Minibinder variants against a gammaproteobacterial sulfurtransferase

Target, a sulfurtransferase from Gammaproteobacteria: MNAVSPGADPAVDADGHLLDPQDWSREAAMQLAEREGLALDDRHWEILMAARDFYARFQRSPATRPLLKYLAQTLGPDKATSIYVMQLFGGGTQARTIARLAGLPKPPNCL

Starting design, an 83-residue minibinder: SEARNYVNLFLFFIQHTDADAQETMEMVADQMGLSPARQRRAGRRVARERGGLAMRVKRGEASEGEIEQLFEYLLPVIERLLQ

All structures and binding effects described here are predicted by computation, and none has been measured.

The target's helices present a nonpolar patch of F54, F58, P66 and Y70, together with the charged or polar R57, R65, K69 and Q73. Its loops add the stretch from Q59 to A63, as well as P108.

In the starting design, binder helix 1 lays L9, F12 and F13 across the patch, with Y6 against target R60 and H16 against target Q73. Binder helix 2 sets M27 against target P66 and K69, while its Q31 hydrogen bonds to the backbone of target S61 and A63. Binder D18 and E23 form salt bridges with target K69, and binder D30 pairs with target R65. Each design is compared with its parent sequence, the best one up to that point, and every mutation is in the binder.

1. F12D, in helix 1, is predicted to weaken binding greatly. In the parent sequence, the F12 ring rests against target R57, F58 and Y70. With aspartate, the binder cannot be placed reliably on the target, so its new contacts are unknown. A short, charged side chain probably fails to cover these aromatic residues and is costly to pull out of water. F12 stays.

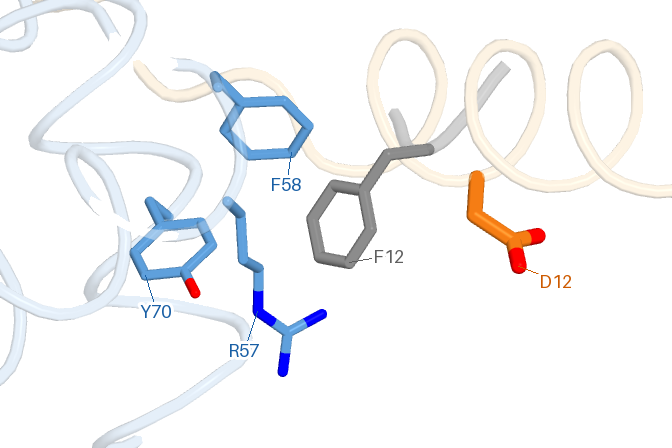
F12D laid onto the parent's pose beside target R57, F58 and Y70, with the old side chain gray, the new one orange and target residues blue. The close-ups each come from a single predicted structure, whose polar contacts are dashed; the text counts only contacts that most of the models share.

2. L9M, in helix 1, is predicted to strengthen binding. Methionine lies against target F54 and F58, as leucine does, and the nearby binder F13 now reaches target F54 too. An unbranched, flexible side chain may let this nonpolar cluster settle more closely in this sequence. The L9M design becomes the parent sequence.

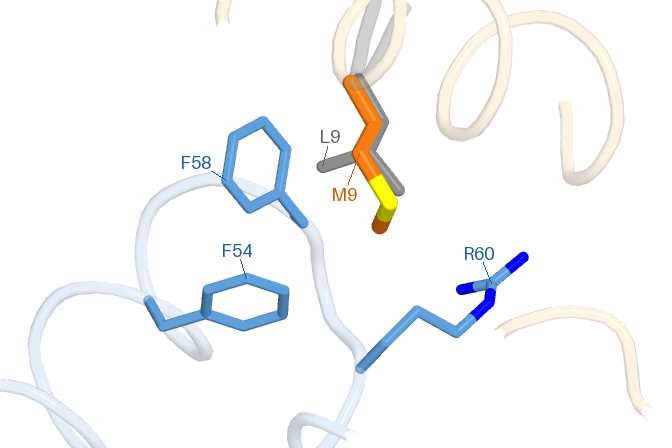
L9M with target F54, F58 and R60.

3. The design carrying F12L is predicted to bind much more weakly. Leucine still meets target R57, F58 and Y70, although binder Y6, earlier in the same helix, loses its packing against target R60. Keeping the same neighbors and a nonpolar side chain appears insufficient. Taken with F12D, this suggests that the site favors the broad, flat face of a ring. The mutation is dropped.

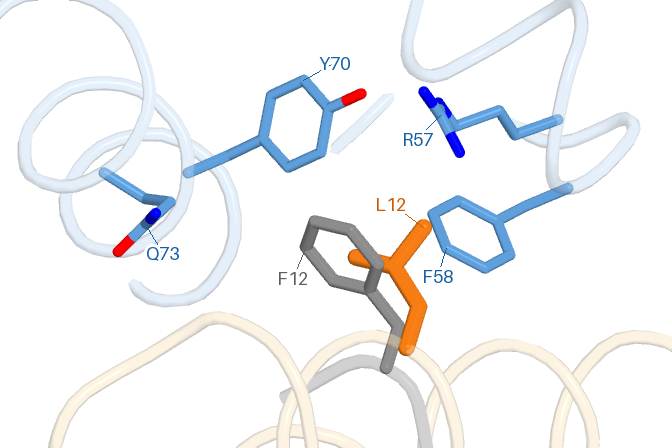
F12L with target R57, F58, Y70 and Q73.

4. With M27L, in helix 2, the design is predicted to bind more tightly. Both the parent's methionine and the new leucine sit against target R65, P66 and K69, so the contacts alone do not explain the gain. The proline ring and the hydrocarbon stems of arginine and lysine offer a nonpolar surface, which leucine may fill while giving up less freedom of motion. The parent sequence now carries L9M/M27L.

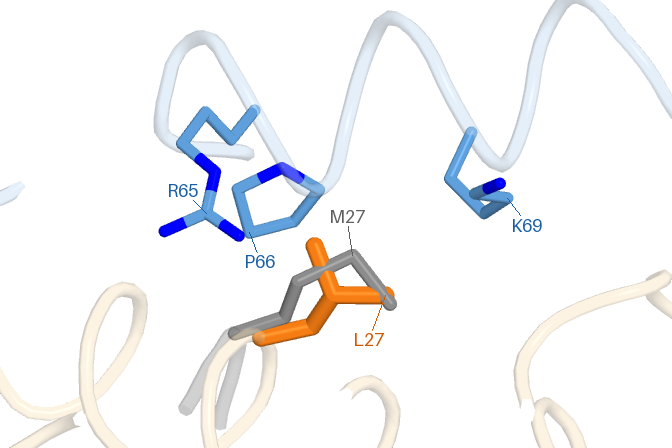
M27L beside target R65, P66 and K69.

5. M9L, which restores the starting residue, leaves predicted binding about the same. Leucine keeps the contacts with target F54 and F58, while binder F13 loses target F54. Elsewhere, binder E2 and N5 settle against target R60 and Q59, respectively, and binder D30 gains a backbone hydrogen bond to target N109. These shifts may offset one another. With L27 present, methionine's earlier advantage is no longer evident, though the parent sequence keeps M9.

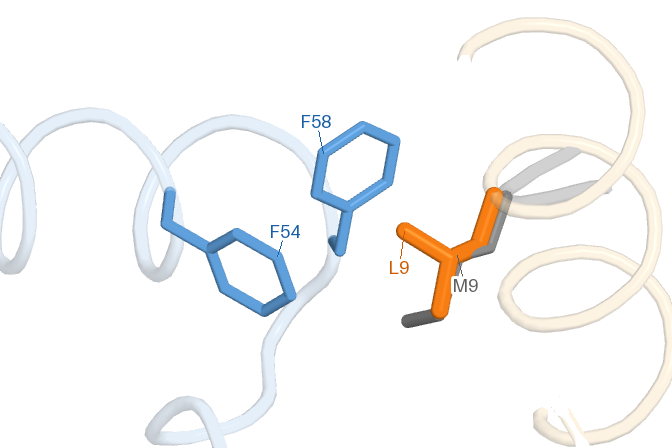
M9L beside target F54 and F58.

6. F71A, in helix 5, is predicted to have little effect on binding. Neither phenylalanine nor alanine makes a lasting contact with the target, which probably explains why so large a side chain can be removed. The result does not establish whether the binder's own fold is equally stable. F71 is retained.

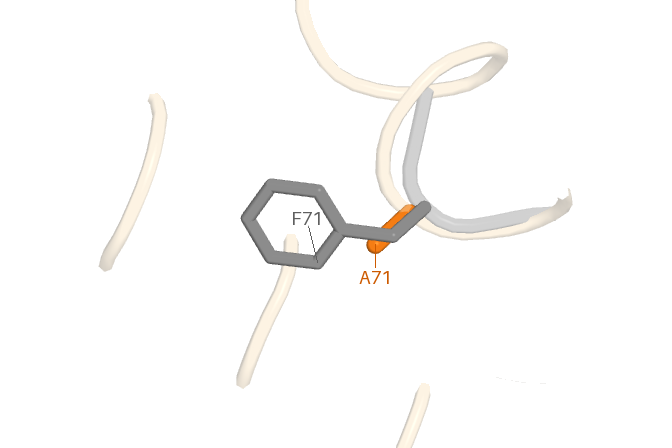
F71A, with no target residue near enough to draw.

7. The G65E design, also altered in helix 5, is predicted to bind about as tightly as the parent sequence. Position 65 has no persistent target contact before or after, so the added negative charge finds no steady partner there. Binder T17 picks up a contact with target Q73, with no evident benefit. The mutation is not carried forward.

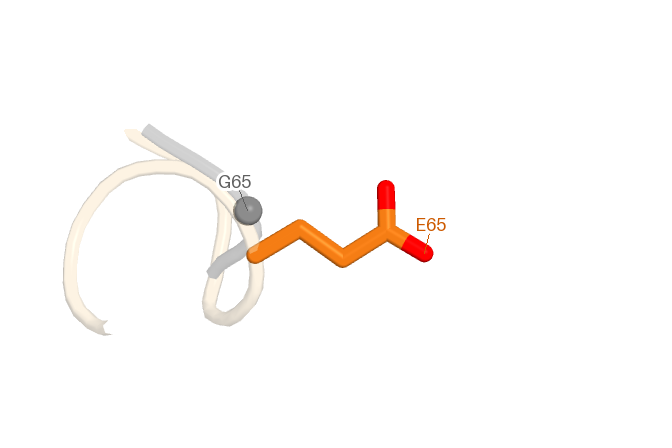
G65E, with no target residue within drawing range.

8. Q31Y, in helix 2, is predicted to weaken binding sharply. The parent's glutamine fits against target F54, P62 and P66 and hydrogen bonds to the backbone of target S61 and A63. The tyrosine design has no dependable bound arrangement. A slender amide can both donate and accept hydrogen bonds close to a loop, and a bulky phenol probably cannot do so in the same space. Q31 stays.

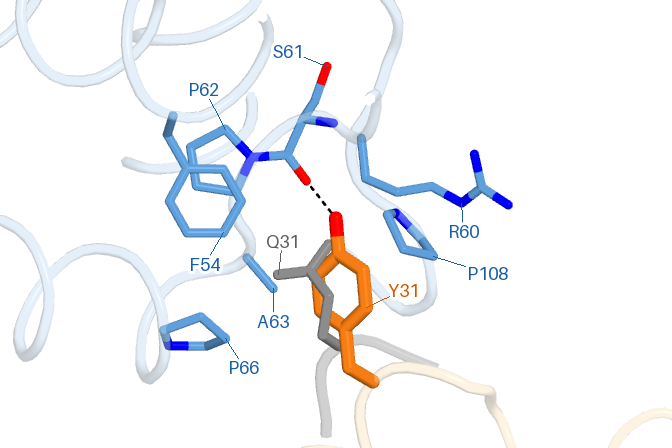
Q31Y among target F54, R60, S61, P62, A63, P66 and P108.

9. E2L, at the start of helix 1, makes little difference to predicted binding. The glutamate's salt bridge with target R60 gives way to nonpolar contact between leucine and the same arginine, and binder Q31 loses contact with target P66. Arginine offers both a charged tip and a hydrocarbon stem, so one kind of interaction may substitute for the other. The parent sequence keeps E2.

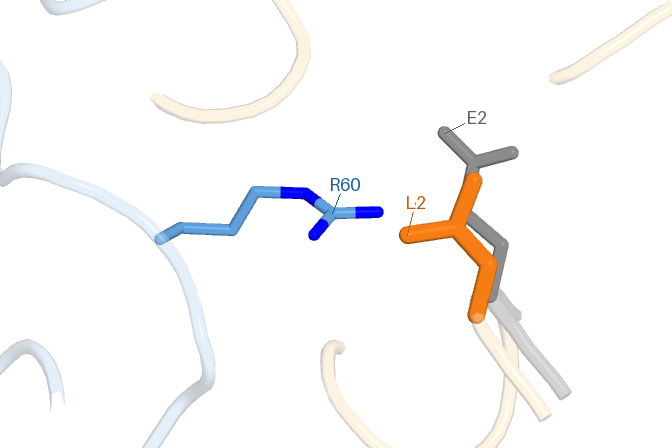
E2L next to target R60.

10. With H16Q, at the far end of helix 1, predicted binding is essentially unchanged. Histidine leans on target Q73, whereas glutamine only grazes it. Binder D30 gains contact with target P66, and the salt bridge from binder E2 to target R60 disappears. The histidine contact seems to contribute little, or to be easily compensated. H16 is retained.

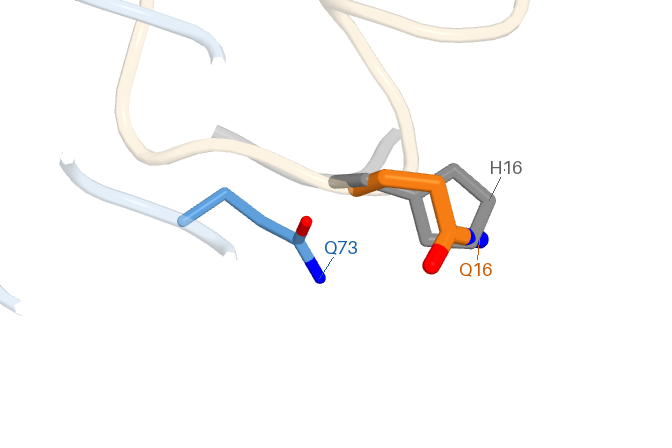
H16Q next to target Q73.

11. E26D, in helix 2, is predicted to neither strengthen nor weaken binding appreciably. Both acids make only glancing contact with target R65. The mutation preserves the charge and shortens a side chain that is hardly engaged, so there is probably little to lose. The parent sequence is unchanged.

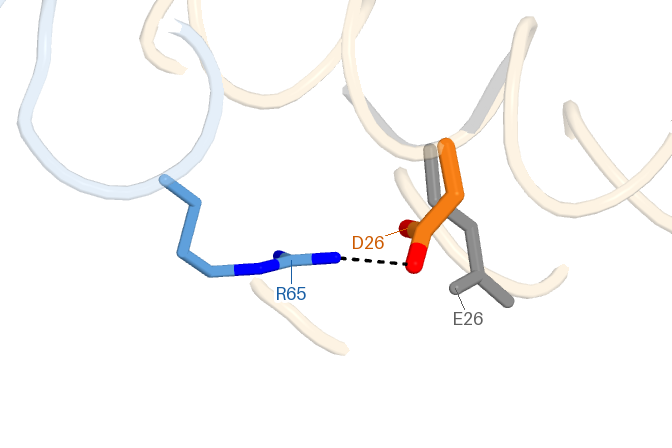
E26D with target R65.

12. The L27K design is predicted to bind far more weakly. Leucine in the parent's helix 2 nestles against target R65, P66 and K69, but with lysine the binder's position on the target is uncertain. A positive charge here would lie close to the target's arginine and lysine, making repulsion a likely cause. Methionine and leucine can both cover this surface without that penalty. L27 stays.

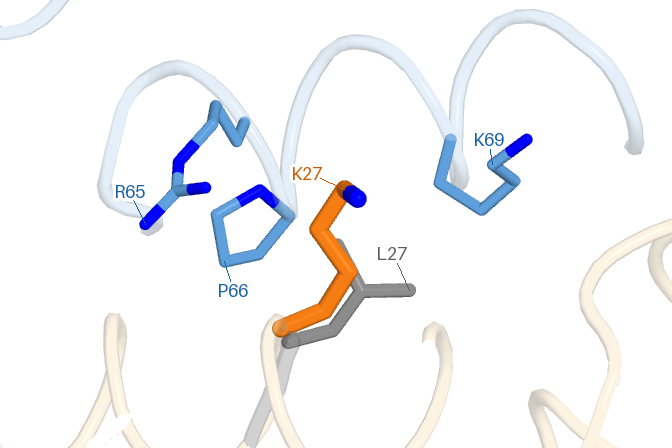
L27K with target R65, P66 and K69.

13. F13W, in helix 1, is predicted to weaken binding by a large margin. Phenylalanine touches target F54, P66, K69 and Y70, and tryptophan keeps all of these except Y70. That loss alone seems small for such an outcome. The fused indole may be too wide to seat properly in the space a phenyl ring occupies. The mutation is dropped.

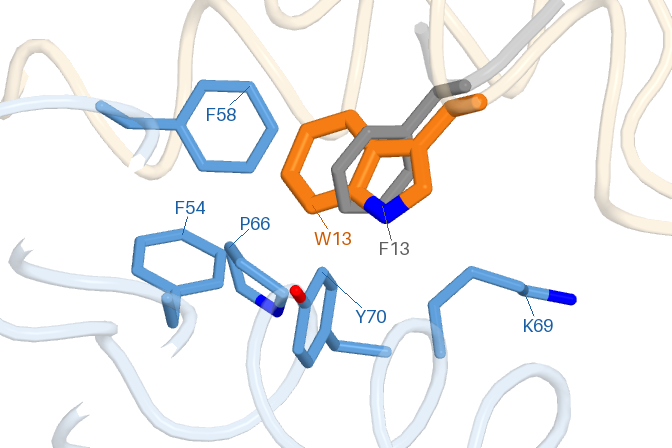
F13W among target F54, F58, P66, K69 and Y70.

14. P76K, in helix 5, leaves predicted binding roughly where it is. Neither residue holds a contact with the target, and the loss of packing between binder Q31 and target P66 has no clear cost. Replacing proline can alter a helix, but any such effect here seems to matter little to the interface. P76 is retained.

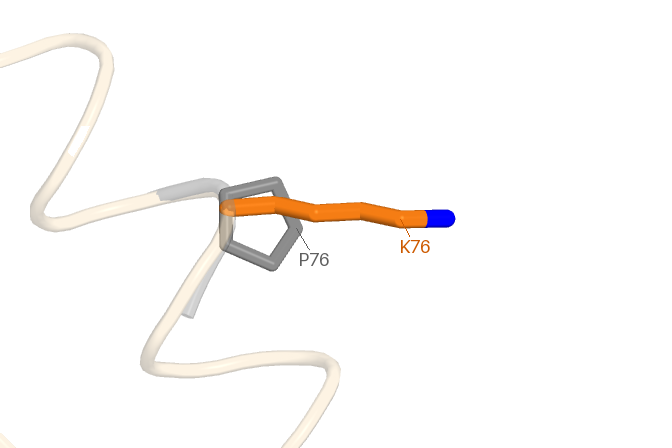
P76K, with no target residue close enough to show.

15. With Q31H, the design is predicted to bind much more weakly. Histidine keeps the hydrogen bonds to the backbone of target S61 and A63 and the contacts with target F54, P62 and P66, and it adds packing against target R60, A63 and P108. Binder E2 also gains packing with target R60, and binder N5 with target F58 and Q59. However, binder T17 loses target K69, and binder L27 loses target P66. The rigid ring may shift the binder out of its preferred seat despite the added contacts. As with tyrosine, shape is a plausible problem, and Q31 stays.

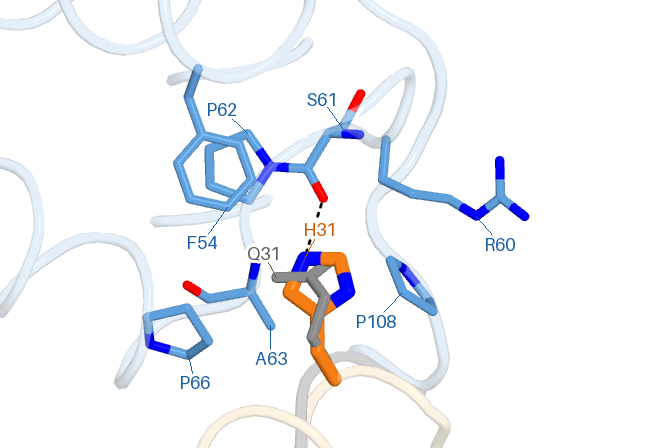
Q31H among target F54, R60, S61, P62, A63, P66 and P108.

16. N5D, in helix 1, gives about the same predicted binding as the parent sequence. Asparagine only brushes target F58, Q59 and R60, while aspartate rests against that arginine and forms a salt bridge with it. Binder E2 loses its own bridge to target R60, so the arginine appears to exchange partners with no net gain. The mutation is not kept.

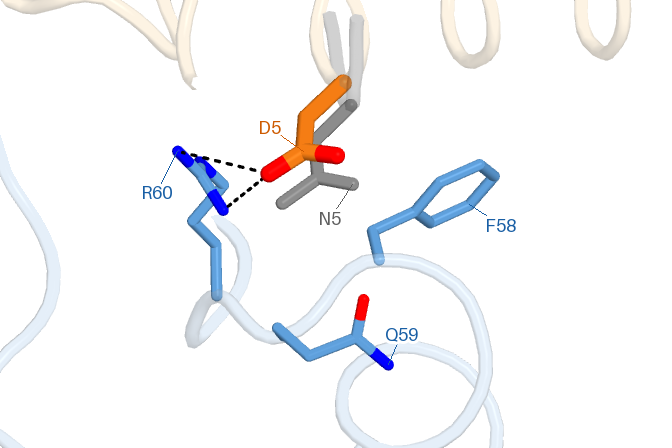
N5D beside target F58, Q59 and R60.

17. E2Y is predicted to leave binding largely unaffected. Tyrosine lies against target R60 in place of the glutamate's salt bridge. Binder N5 gains contact with target F58, while binder Q31 loses target P66. Acidic, aliphatic and aromatic residues all fare alike at position 2, suggesting that this end of helix 1 is permissive. E2 remains.

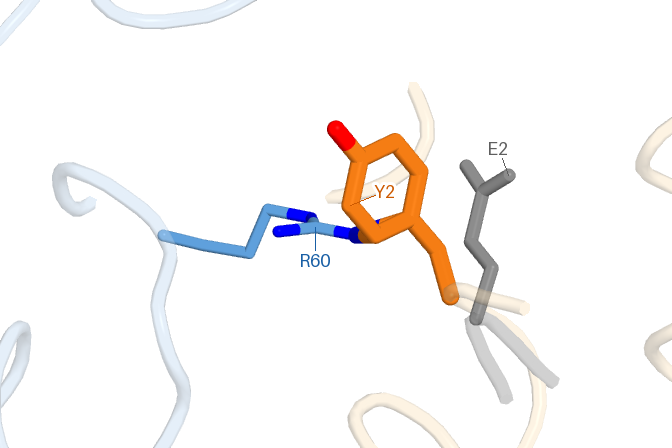
E2Y beside target R60.

18. T17W, in the loop after helix 1, produces no clear change in predicted binding. Tryptophan contacts target K69, as threonine does, but binder D18 and E23 lose their salt bridges to that lysine, and binder F13 loses target P66. Meanwhile, binder E2 gains packing with target R60, and binder N5 with target F58 and Q59. Either the gains balance the losses or these salt bridges contribute little, and this design cannot separate the two readings. T17 is retained.

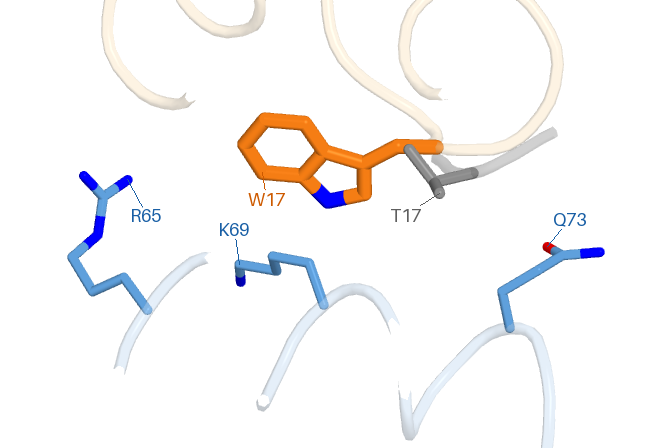
T17W with target R65, K69 and Q73.

19. The F13Y design is predicted to bind about as well as the parent sequence. Tyrosine preserves the contacts with target F54, P66, K69 and Y70, adds target F58, and hydrogen bonds to the backbone of target P66. Binder M9 gains contact with that proline as binder Q31 loses it. The new hydrogen bond may only repay the cost of taking a hydroxyl out of water. Set beside F13W, this suggests that the site accepts a longer side chain more readily than a wider one. F13 stays.

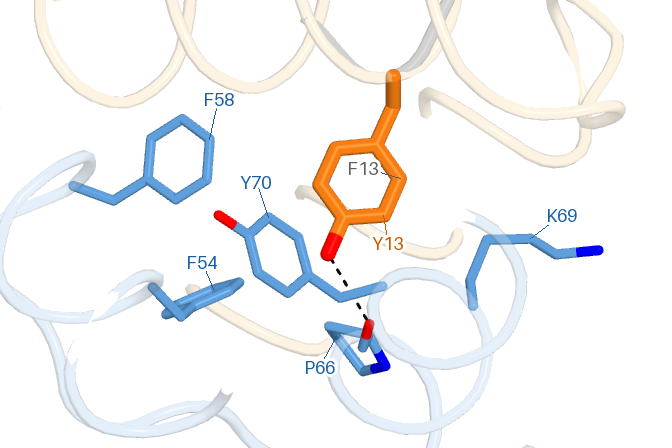
F13Y among target F54, F58, P66, K69 and Y70.

The best design overall is L9M/M27L, from design 4. It is predicted to bind far more tightly than the starting design, and its interface is modelled with confidence.

Final sequence: SEARNYVNMFLFFIQHTDADAQETMELVADQMGLSPARQRRAGRRVARERGGLAMRVKRGEASEGEIEQLFEYLLPVIERLLQ

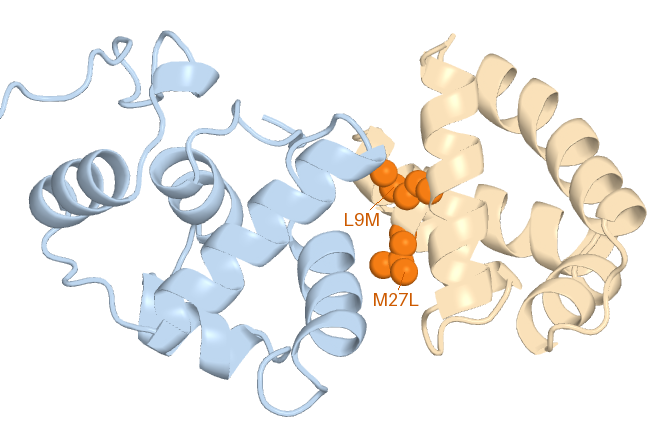
The whole final complex, with the target pale blue, the binder pale orange and the side chains changed by L9M/M27L as orange spheres.

Against this target, the predictions favor an interface carried by binder positions 12, 13, 27 and 31. Position 12 does best with phenylalanine against target R57, F58 and Y70. Position 13 takes a single aromatic ring, phenylalanine or tyrosine, against target F54, P66, K69 and Y70. Position 27 favors a nonpolar side chain, leucine over methionine, against target R65, P66 and K69. Position 31 favors glutamine, which reaches the backbone of target S61 and A63. Beside these, position 9 covers target F54 and F58, with methionine and leucine about equal once L27 is present.

The predictions are largely indifferent to the substitutions tried at binder positions 2, 5, 16, 17 and 26 and in helix 5. They argue against aspartate or leucine at 12, tryptophan at 13, lysine at 27, and tyrosine or histidine at 31. Extra contacts or rearranged salt bridges do not by themselves improve predicted binding, which appears to depend most on uncharged side chains of suitable shape at the center of the site.